A binder for this RNA binding protein from Eubacteriales faces a mixed surface. Nonpolar side chains from the target's strands and a short helical segment lie among charged residues and exposed backbone groups, so covering the former means finding a way to accommodate the latter. All structures and binding outcomes here come from computation, not measurement.

The target sequence is: MCESNVYLKDGESEVMLMESVDIIEPYETGLKLMDIFGKQLFIQAKIKDMTLLNHRIILERLPLDSVKESPKCLSLTAI

The starting design is a 69-residue minibinder: SPREAMDRALHRLAKQVLETMAANGLNADARELAQKVIRTYEEEPNLAEHLRREFLRELRAIVRELEAN

Structure prediction before any mutation:
């Protein structure tokens, strides 16, 4: 496994946001994630932690994040 | 080897994470996380020695850059 699962910290718990992410980079005021299949996700968050050998990256929301407007996903961003 | 290819891909992702944090102004957090990754590589018995040496060299350089800023 050469990729990582990305979780979003929600209070004291972590919710899986995207599986098999192999690219993470800055994008505007947040992040762009891309999985091994080319699916993209844009989110207003910062990287909080990573446990490399457990394949986990933890994000924390930024206060201006549009995720609050579309809690299921970013407007079904796969569309 | 497939194992070494996987190790290199994870290392590349780790560097990208640290660079992204630094680009977002999180240098202190990035430095702490880089030190955690360094300990992970130092303690991993199944990491090939030539990869361990290469990965640690790169991470230690990143830590120095983060400390300089």
């Amino acid at each position: 496994m050469c990729e990582s699962n990305v979780y979003l910290k929600d209070g004291e718990s972590e919710v899986m946001l995207m599986e098999s992410v192999d690219i993470i980079e800055p994008y505007e005021t947040g992040l762009k994630l891309m999985d091994i299949f080319g699916k993209q996700l844009f989110i207003q968050a910062k990287i909080k932690d990573m446990t490399l050998l457990n394949h986990r990256i933890i994000l924390e929301r930024l206060p201006l994040d549009s995720v609050k407007e579309s809690p299921k996903c970013l407007s079904l961003t796969a569309i | 080897s497939p194992r070494e290819a996987m190790d290199r891909a994870l290392h590349r992702l780790a560097k990208q994470v640290l660079e992204t944090m630094a680009a977002n102004g999180l240098n202190a957090d990035a430095r702490e996380l880089a030190q955690k990754v360094i300990r992970t590589y130092e303690e991993e018995p199944n990491l090939a020695e030539h990869l361990r040496r290469e990965f640690l060299r790169e991470l230690r350089a990143i830590v120095r850059e983060l400390e300089a800023n």

The binder's first helix runs across the site, from target Cys2 and Leu52 to Pro26 and Ile47, while its second helix meets target Asp49, Met50, Leu52 and Leu53. Each mutant is made from the best design so far, the working design, and compared with it.

Q16F/L26W changes binder Gln16, which rests on target Ile23 and Ile24 and hydrogen-bonds to the latter's backbone, and binder Leu26, a loop residue against target Lys46. The mutant is predicted to bind far worse and yields no reliable complex. Phenylalanine cannot supply that hydrogen bond, but either aromatic ring could be responsible.

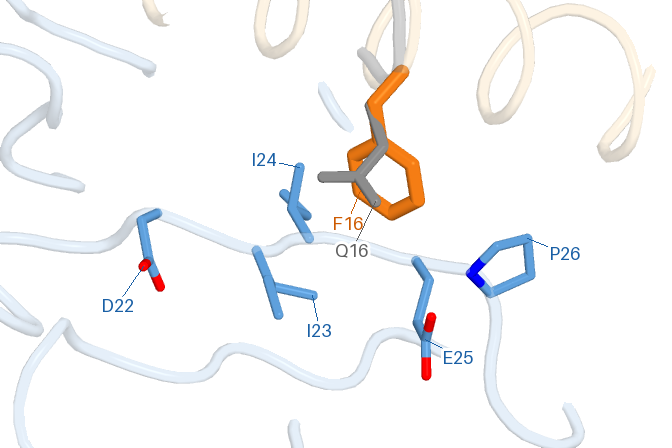
Q16F laid onto the earlier pose, with the old side chain gray, the new one orange and target Asp22 through Pro26 blue. Here and below, any dashes link polar atoms that lie close in one sampled model; the description keeps to bonds found in a majority of the models.

A9I enlarges a first-helix alanine that touches target Cys2. A far weaker binder is expected, and its placement on the target is uncertain. A side chain that branches next to the backbone may fit poorly here.

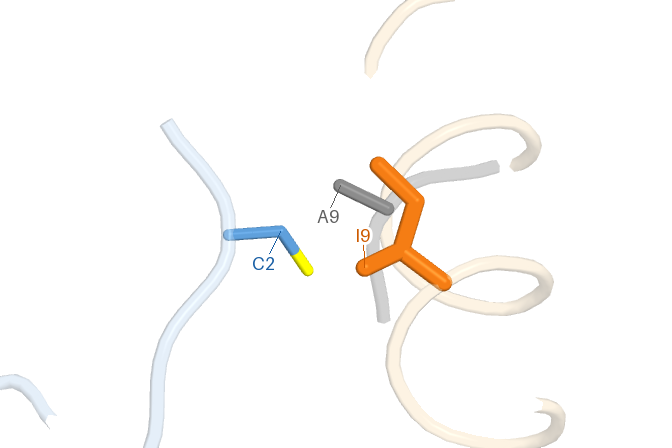
A9I beside target Cys2.

E19A removes a first-helix glutamate that has no lasting contact with the target. This mutant is predicted to bind far better and becomes the working design. The alanine makes no steady contact either, so direct contacts do not explain the gain. It may stabilize the helix or ease longer-range repulsion from the target's acidic residues.

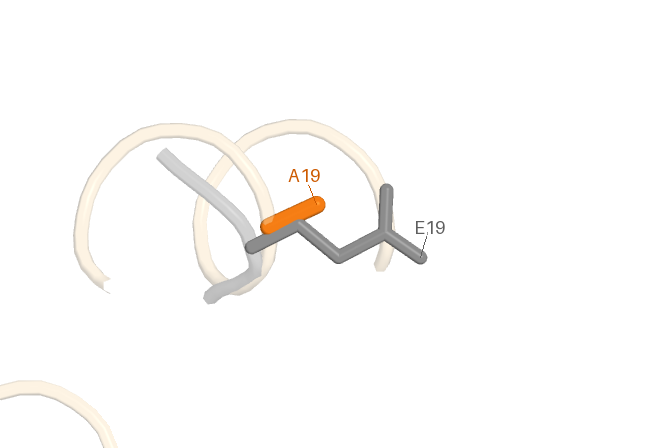
E19A, with no target residue close enough to draw.

L10I replaces the first-helix leucine lying against target Leu52 and His55 with its isomer. Predicted binding is far worse. Isoleucine touches the same residues, leaving the cause unclear, although its different shape or lower helix propensity could matter.

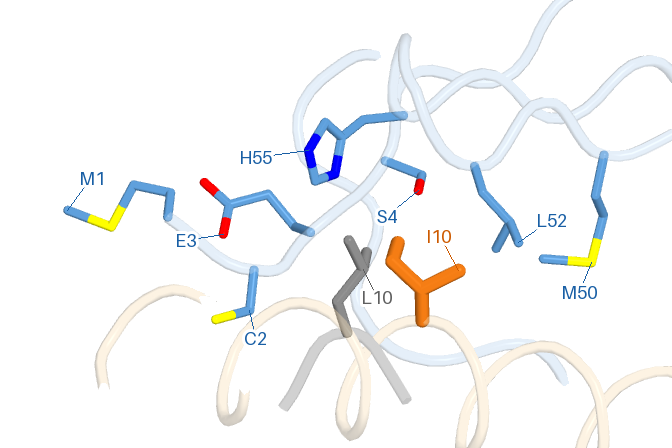
L10I near target Cys2, Leu52 and His55.

L10Q/T20V alters that leucine together with binder Thr20, which hydrogen-bonds to the backbone of target Ile24 and contacts Glu25, Pro26 and Ile47. The pair is expected to make a much weaker binder. Glutamine touches target Leu52 and bonds to its backbone but leaves His55, and binder Ala14 loses target Leu52. Valine preserves threonine's packing without its hydrogen bond, a plausible cost that this pair does not isolate.

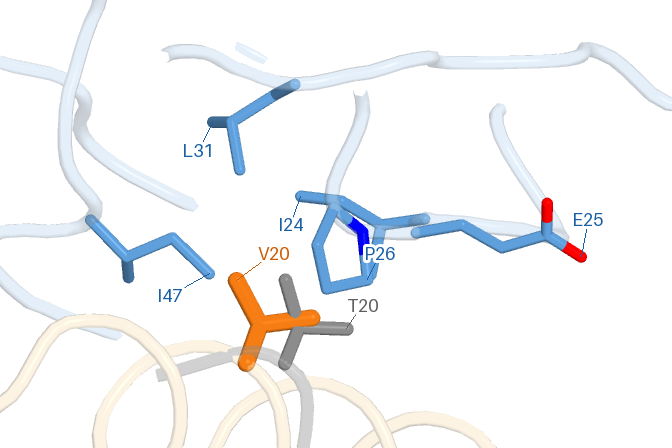
T20V among target Ile24, Glu25, Pro26 and Ile47.

T20Y puts an aromatic ring in place of the same threonine, the partner of target Ile24. The mutant is predicted to bind much worse, with no dependable bound arrangement. Tyrosine is probably too large, and its hydroxyl too distant from the helix to restore the backbone bond.

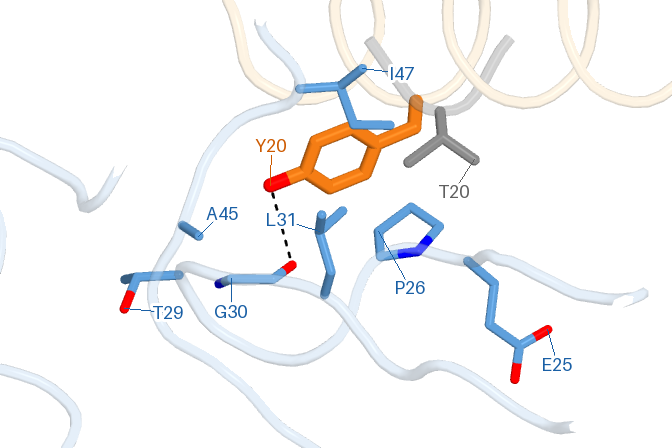
T20Y near target Pro26, Leu31 and Ile47.

V37F enlarges a second-helix valine that only grazes target Met50 and Leu52. The result is expected to be a stronger binder, and V37F joins E19A in the working design. The ring settles against both residues, apparently filling a nonpolar gap. Binder Leu13 gains contact with target Met50 and binder Thr40 with target Leu52, while binder Ala14 and Leu33 lose target Leu52 and Asp49, respectively.

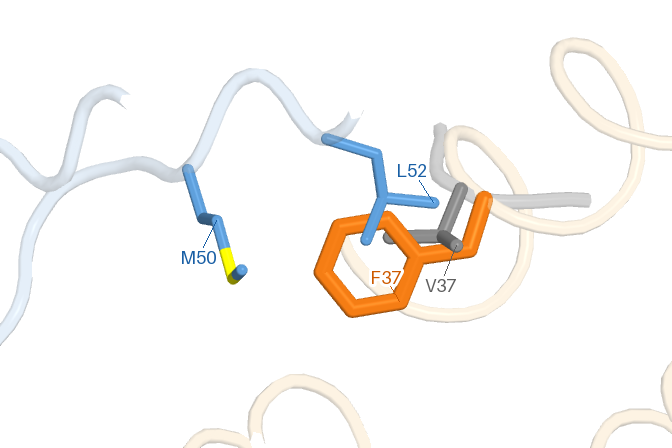
V37F beside target Met50 and Leu52.

V17Y changes a first-helix valine seated on target Ile47 and Met50. Binding is predicted to be far worse, and no trustworthy complex emerges. The helix probably lies too close to the target here to admit a tyrosine.

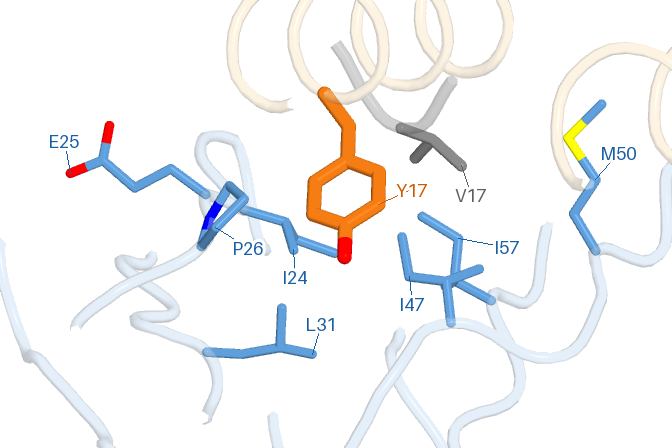
V17Y among target Ile24, Ile47, Met50 and Ile57.

L26K gives a positive charge to the binder loop position that leans on target Lys46. This mutant is expected to be a weaker binder. The two lysines now sit close together, which suggests repulsion where there had been nonpolar contact.

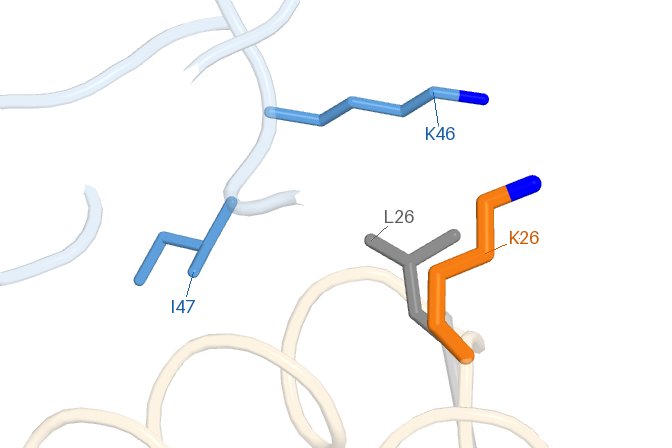
L26K beside target Lys46 and Ile47.

N24M/E44D changes binder Asn24, which brushes target Pro26, Gly30 and Leu31 from the first helix, and binder Glu44, a loop residue that scarcely reaches target Leu53. The mutant is predicted to bind better, and both mutations are kept. Each new side chain packs against the residues its predecessor only skimmed. Flexible, nonpolar methionine plausibly suits its patch better than an amide, but neither mutation can be credited alone.

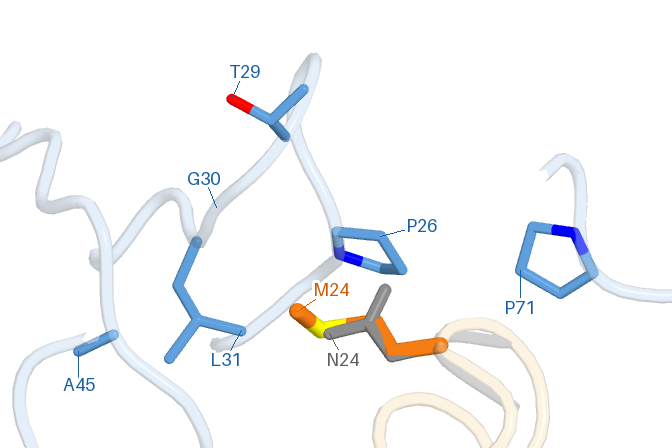
N24M near target Pro26, Gly30 and Leu31, with the old binder laid onto the new pose.

L10Q/F37L replaces the leucine on target Leu52 and His55 and the phenylalanine on target Met50 and Leu52. Predicted binding is about the same, so the working design stands. Glutamine touches target Cys2 and Leu52 and hydrogen-bonds to His55 and the Leu52 backbone. The new leucine retains only target Leu52, binder Leu33 picks up target Met50, and binder Asp44 loses target Leu53. Gains and losses may cancel, and the tolerance of glutamine here casts suspicion on T20V in the earlier pair, although the backgrounds differ.

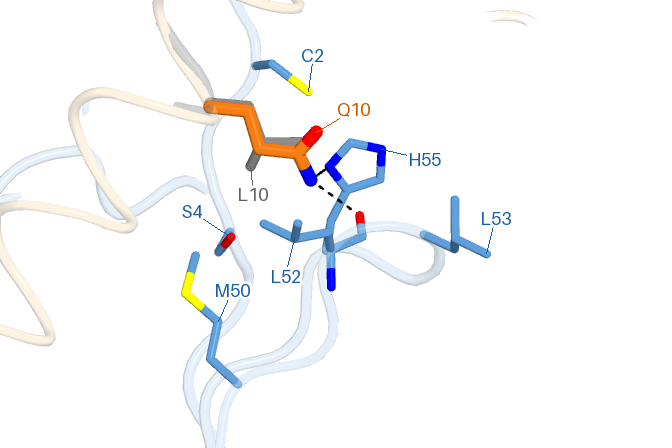
L10Q among target Cys2, Leu52 and His55.

A9R puts a long, charged side chain in place of the alanine on target Cys2. The mutant is expected to bind about as well as the working design and is not retained. Arginine keeps that contact and adds a salt bridge to target Asp22, perhaps worth little in competition with water. Its tolerance suggests that isoleucine's difficulty here is shape more than size.

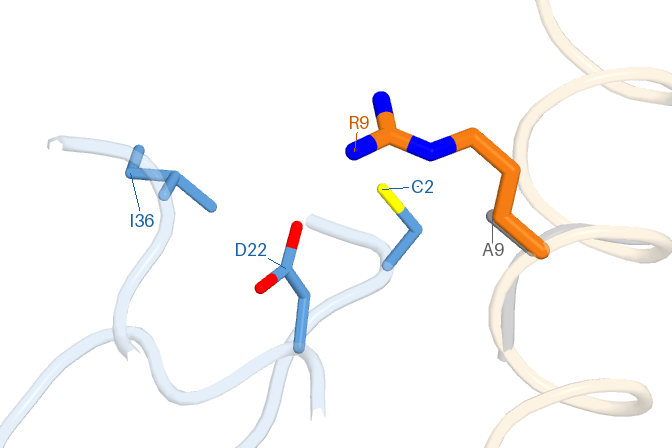
A9R near target Cys2 and Asp22.

M6K/V17A alters two first-helix residues, the methionine touching target Met1 and the valine on target Ile47 and Met50. Little change in binding is predicted, and neither is adopted. Lysine lies against target Cys2, alanine only just reaches target Ile24, Ile47 and Met50, and binder Leu33 gains target Met50. At least in this pairing, position 17 seems to accept shrinkage more readily than added bulk.

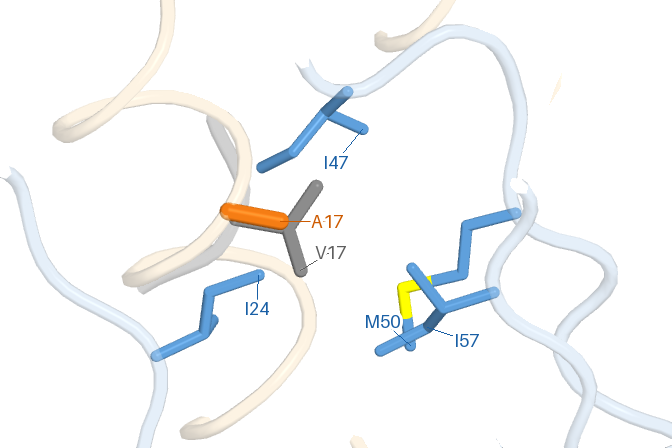
V17A among target Ile24, Ile47, Met50 and Ile57.

N27L replaces a second-helix asparagine that has no regular partner on the target. The mutant is expected to be neither stronger nor weaker as a binder and is set aside. Leucine also finds no partner, which probably accounts for the indifference.

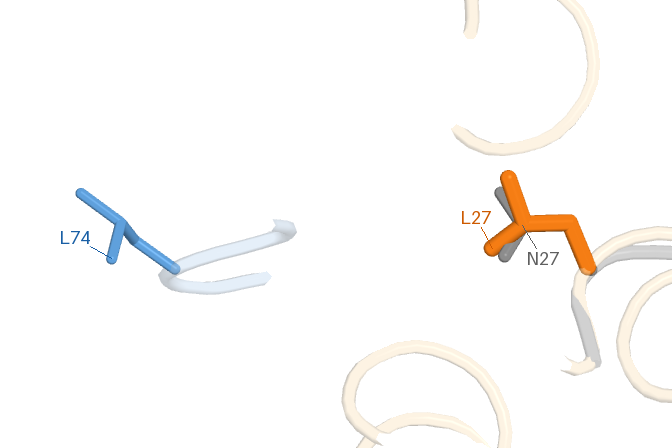
N27L near target Leu74.

V63Y changes a third-helix valine with no sustained target contact. Predicted binding is essentially unchanged, and the valine stays. Tyrosine likewise remains off the interface. Elsewhere, binder Leu33 gains target Met50, binder Lys36 hydrogen-bonds to target Thr51, and binder Leu13 loses target Asp22, with no apparent net effect.

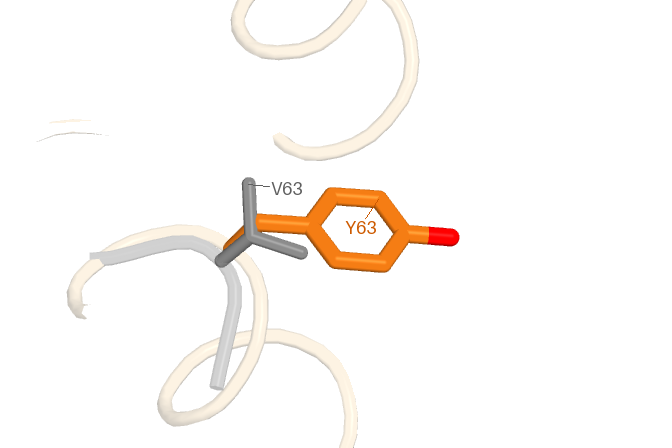
V63Y, with no target residue near enough to show.

L10T substitutes a small polar residue for the leucine on target Leu52 and His55. A comparable binder is expected, and the leucine is kept. Threonine holds only target His55, while binder Leu13 and Asp44 lose target Asp22 and Leu53, respectively. Since threonine branches as isoleucine does, branching alone cannot explain the L10I result, which may depend on its earlier background.

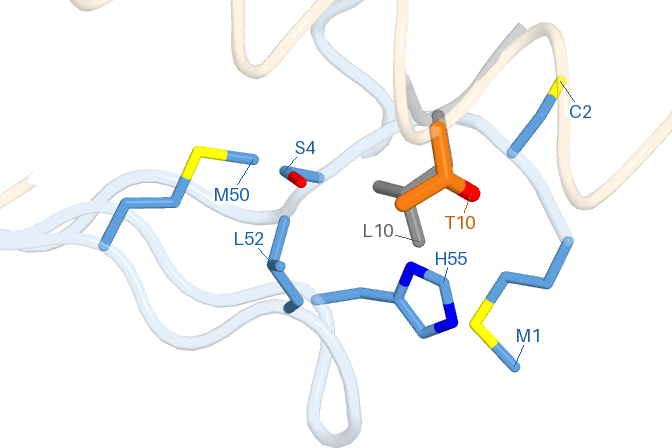
L10T near target Leu52 and His55.

N27M places methionine at the binder's unengaged second-helix asparagine. The mutant is predicted to bind about equally well and is not carried forward. Methionine reaches target Lys72, and binder Arg12 hydrogen-bonds to the backbone of target Asp22, but these contacts may be too peripheral to matter.

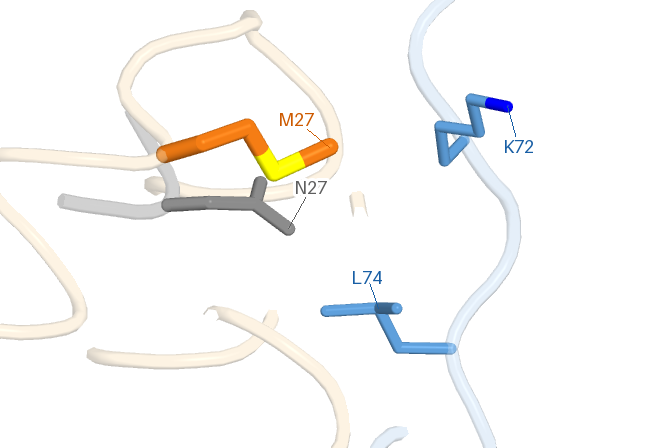
N27M beside target Lys72 and Leu74.

M24R/L26E introduces charges in place of the methionine on target Pro26, Gly30 and Leu31 and the leucine on target Lys46. Binding is predicted to stay level, leaving the working design as it is. Arginine hydrogen-bonds to the backbone of target Thr29 and Gly30, possibly offsetting the lost packing. Glutamate rests against target Lys46 without a salt bridge, but avoids the like-charge pairing of L26K. Binder Met6 gains target Cys2, and binder Asp44 loses target Leu53.

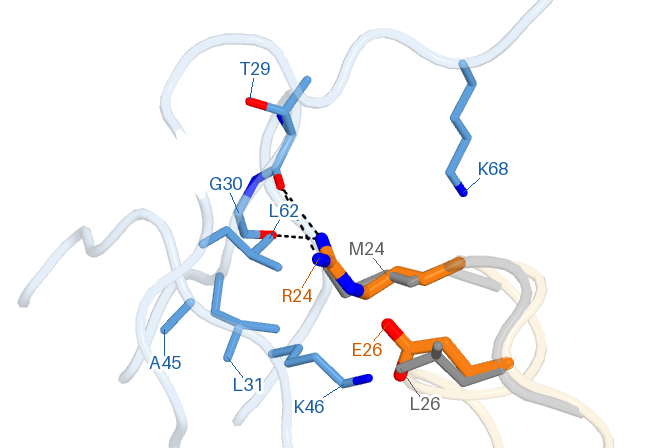
M24R/L26E near target Thr29, Gly30, Leu31 and Lys46.

The best design of the series carries E19A/N24M/V37F/E44D, has a confidently modelled interface, and is predicted to bind far better than the start: SPREAMDRALHRLAKQVLATMAAMGLNADARELAQKFIRTYEEDPNLAEHLRREFLRELRAIVRELEAN

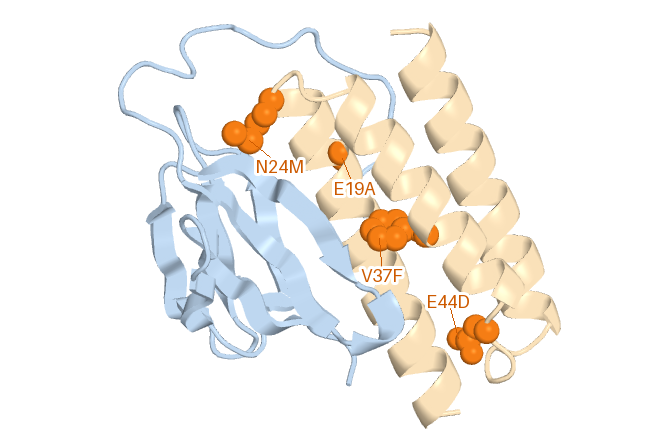
The whole final complex, with the target pale blue, the binder pale orange and the side chains that differ from the start as orange spheres.

The predictions favor a binder that covers the target's nonpolar surface around Ile47, Met50 and Leu52, using Leu10, Leu13, Ala14, Val17 and Met21 from its first helix and Phe37, Thr40 and Tyr41 from its second. They place polar side chains where the target offers backbone: binder Gln16 and Thr20 bond to target Ile24, and binder Lys36 bonds to target Met50 while pairing with Asp49. On the binder, they also favor alanine over glutamate at 19, a nonpolar residue larger than valine at 37, and methionine at 24 together with aspartate at 44.

They disfavor tyrosine at binder position 17 or 20, isoleucine at 9 or 10, lysine at 26, and the pairs Q16F/L26W and L10Q/T20V, each of which removes a partner for the backbone of target Ile24. Extra contacts at the margins bring no predicted gain, so the priority is to fill the nonpolar gaps without crowding the first helix or giving up its hydrogen bonds to the target backbone.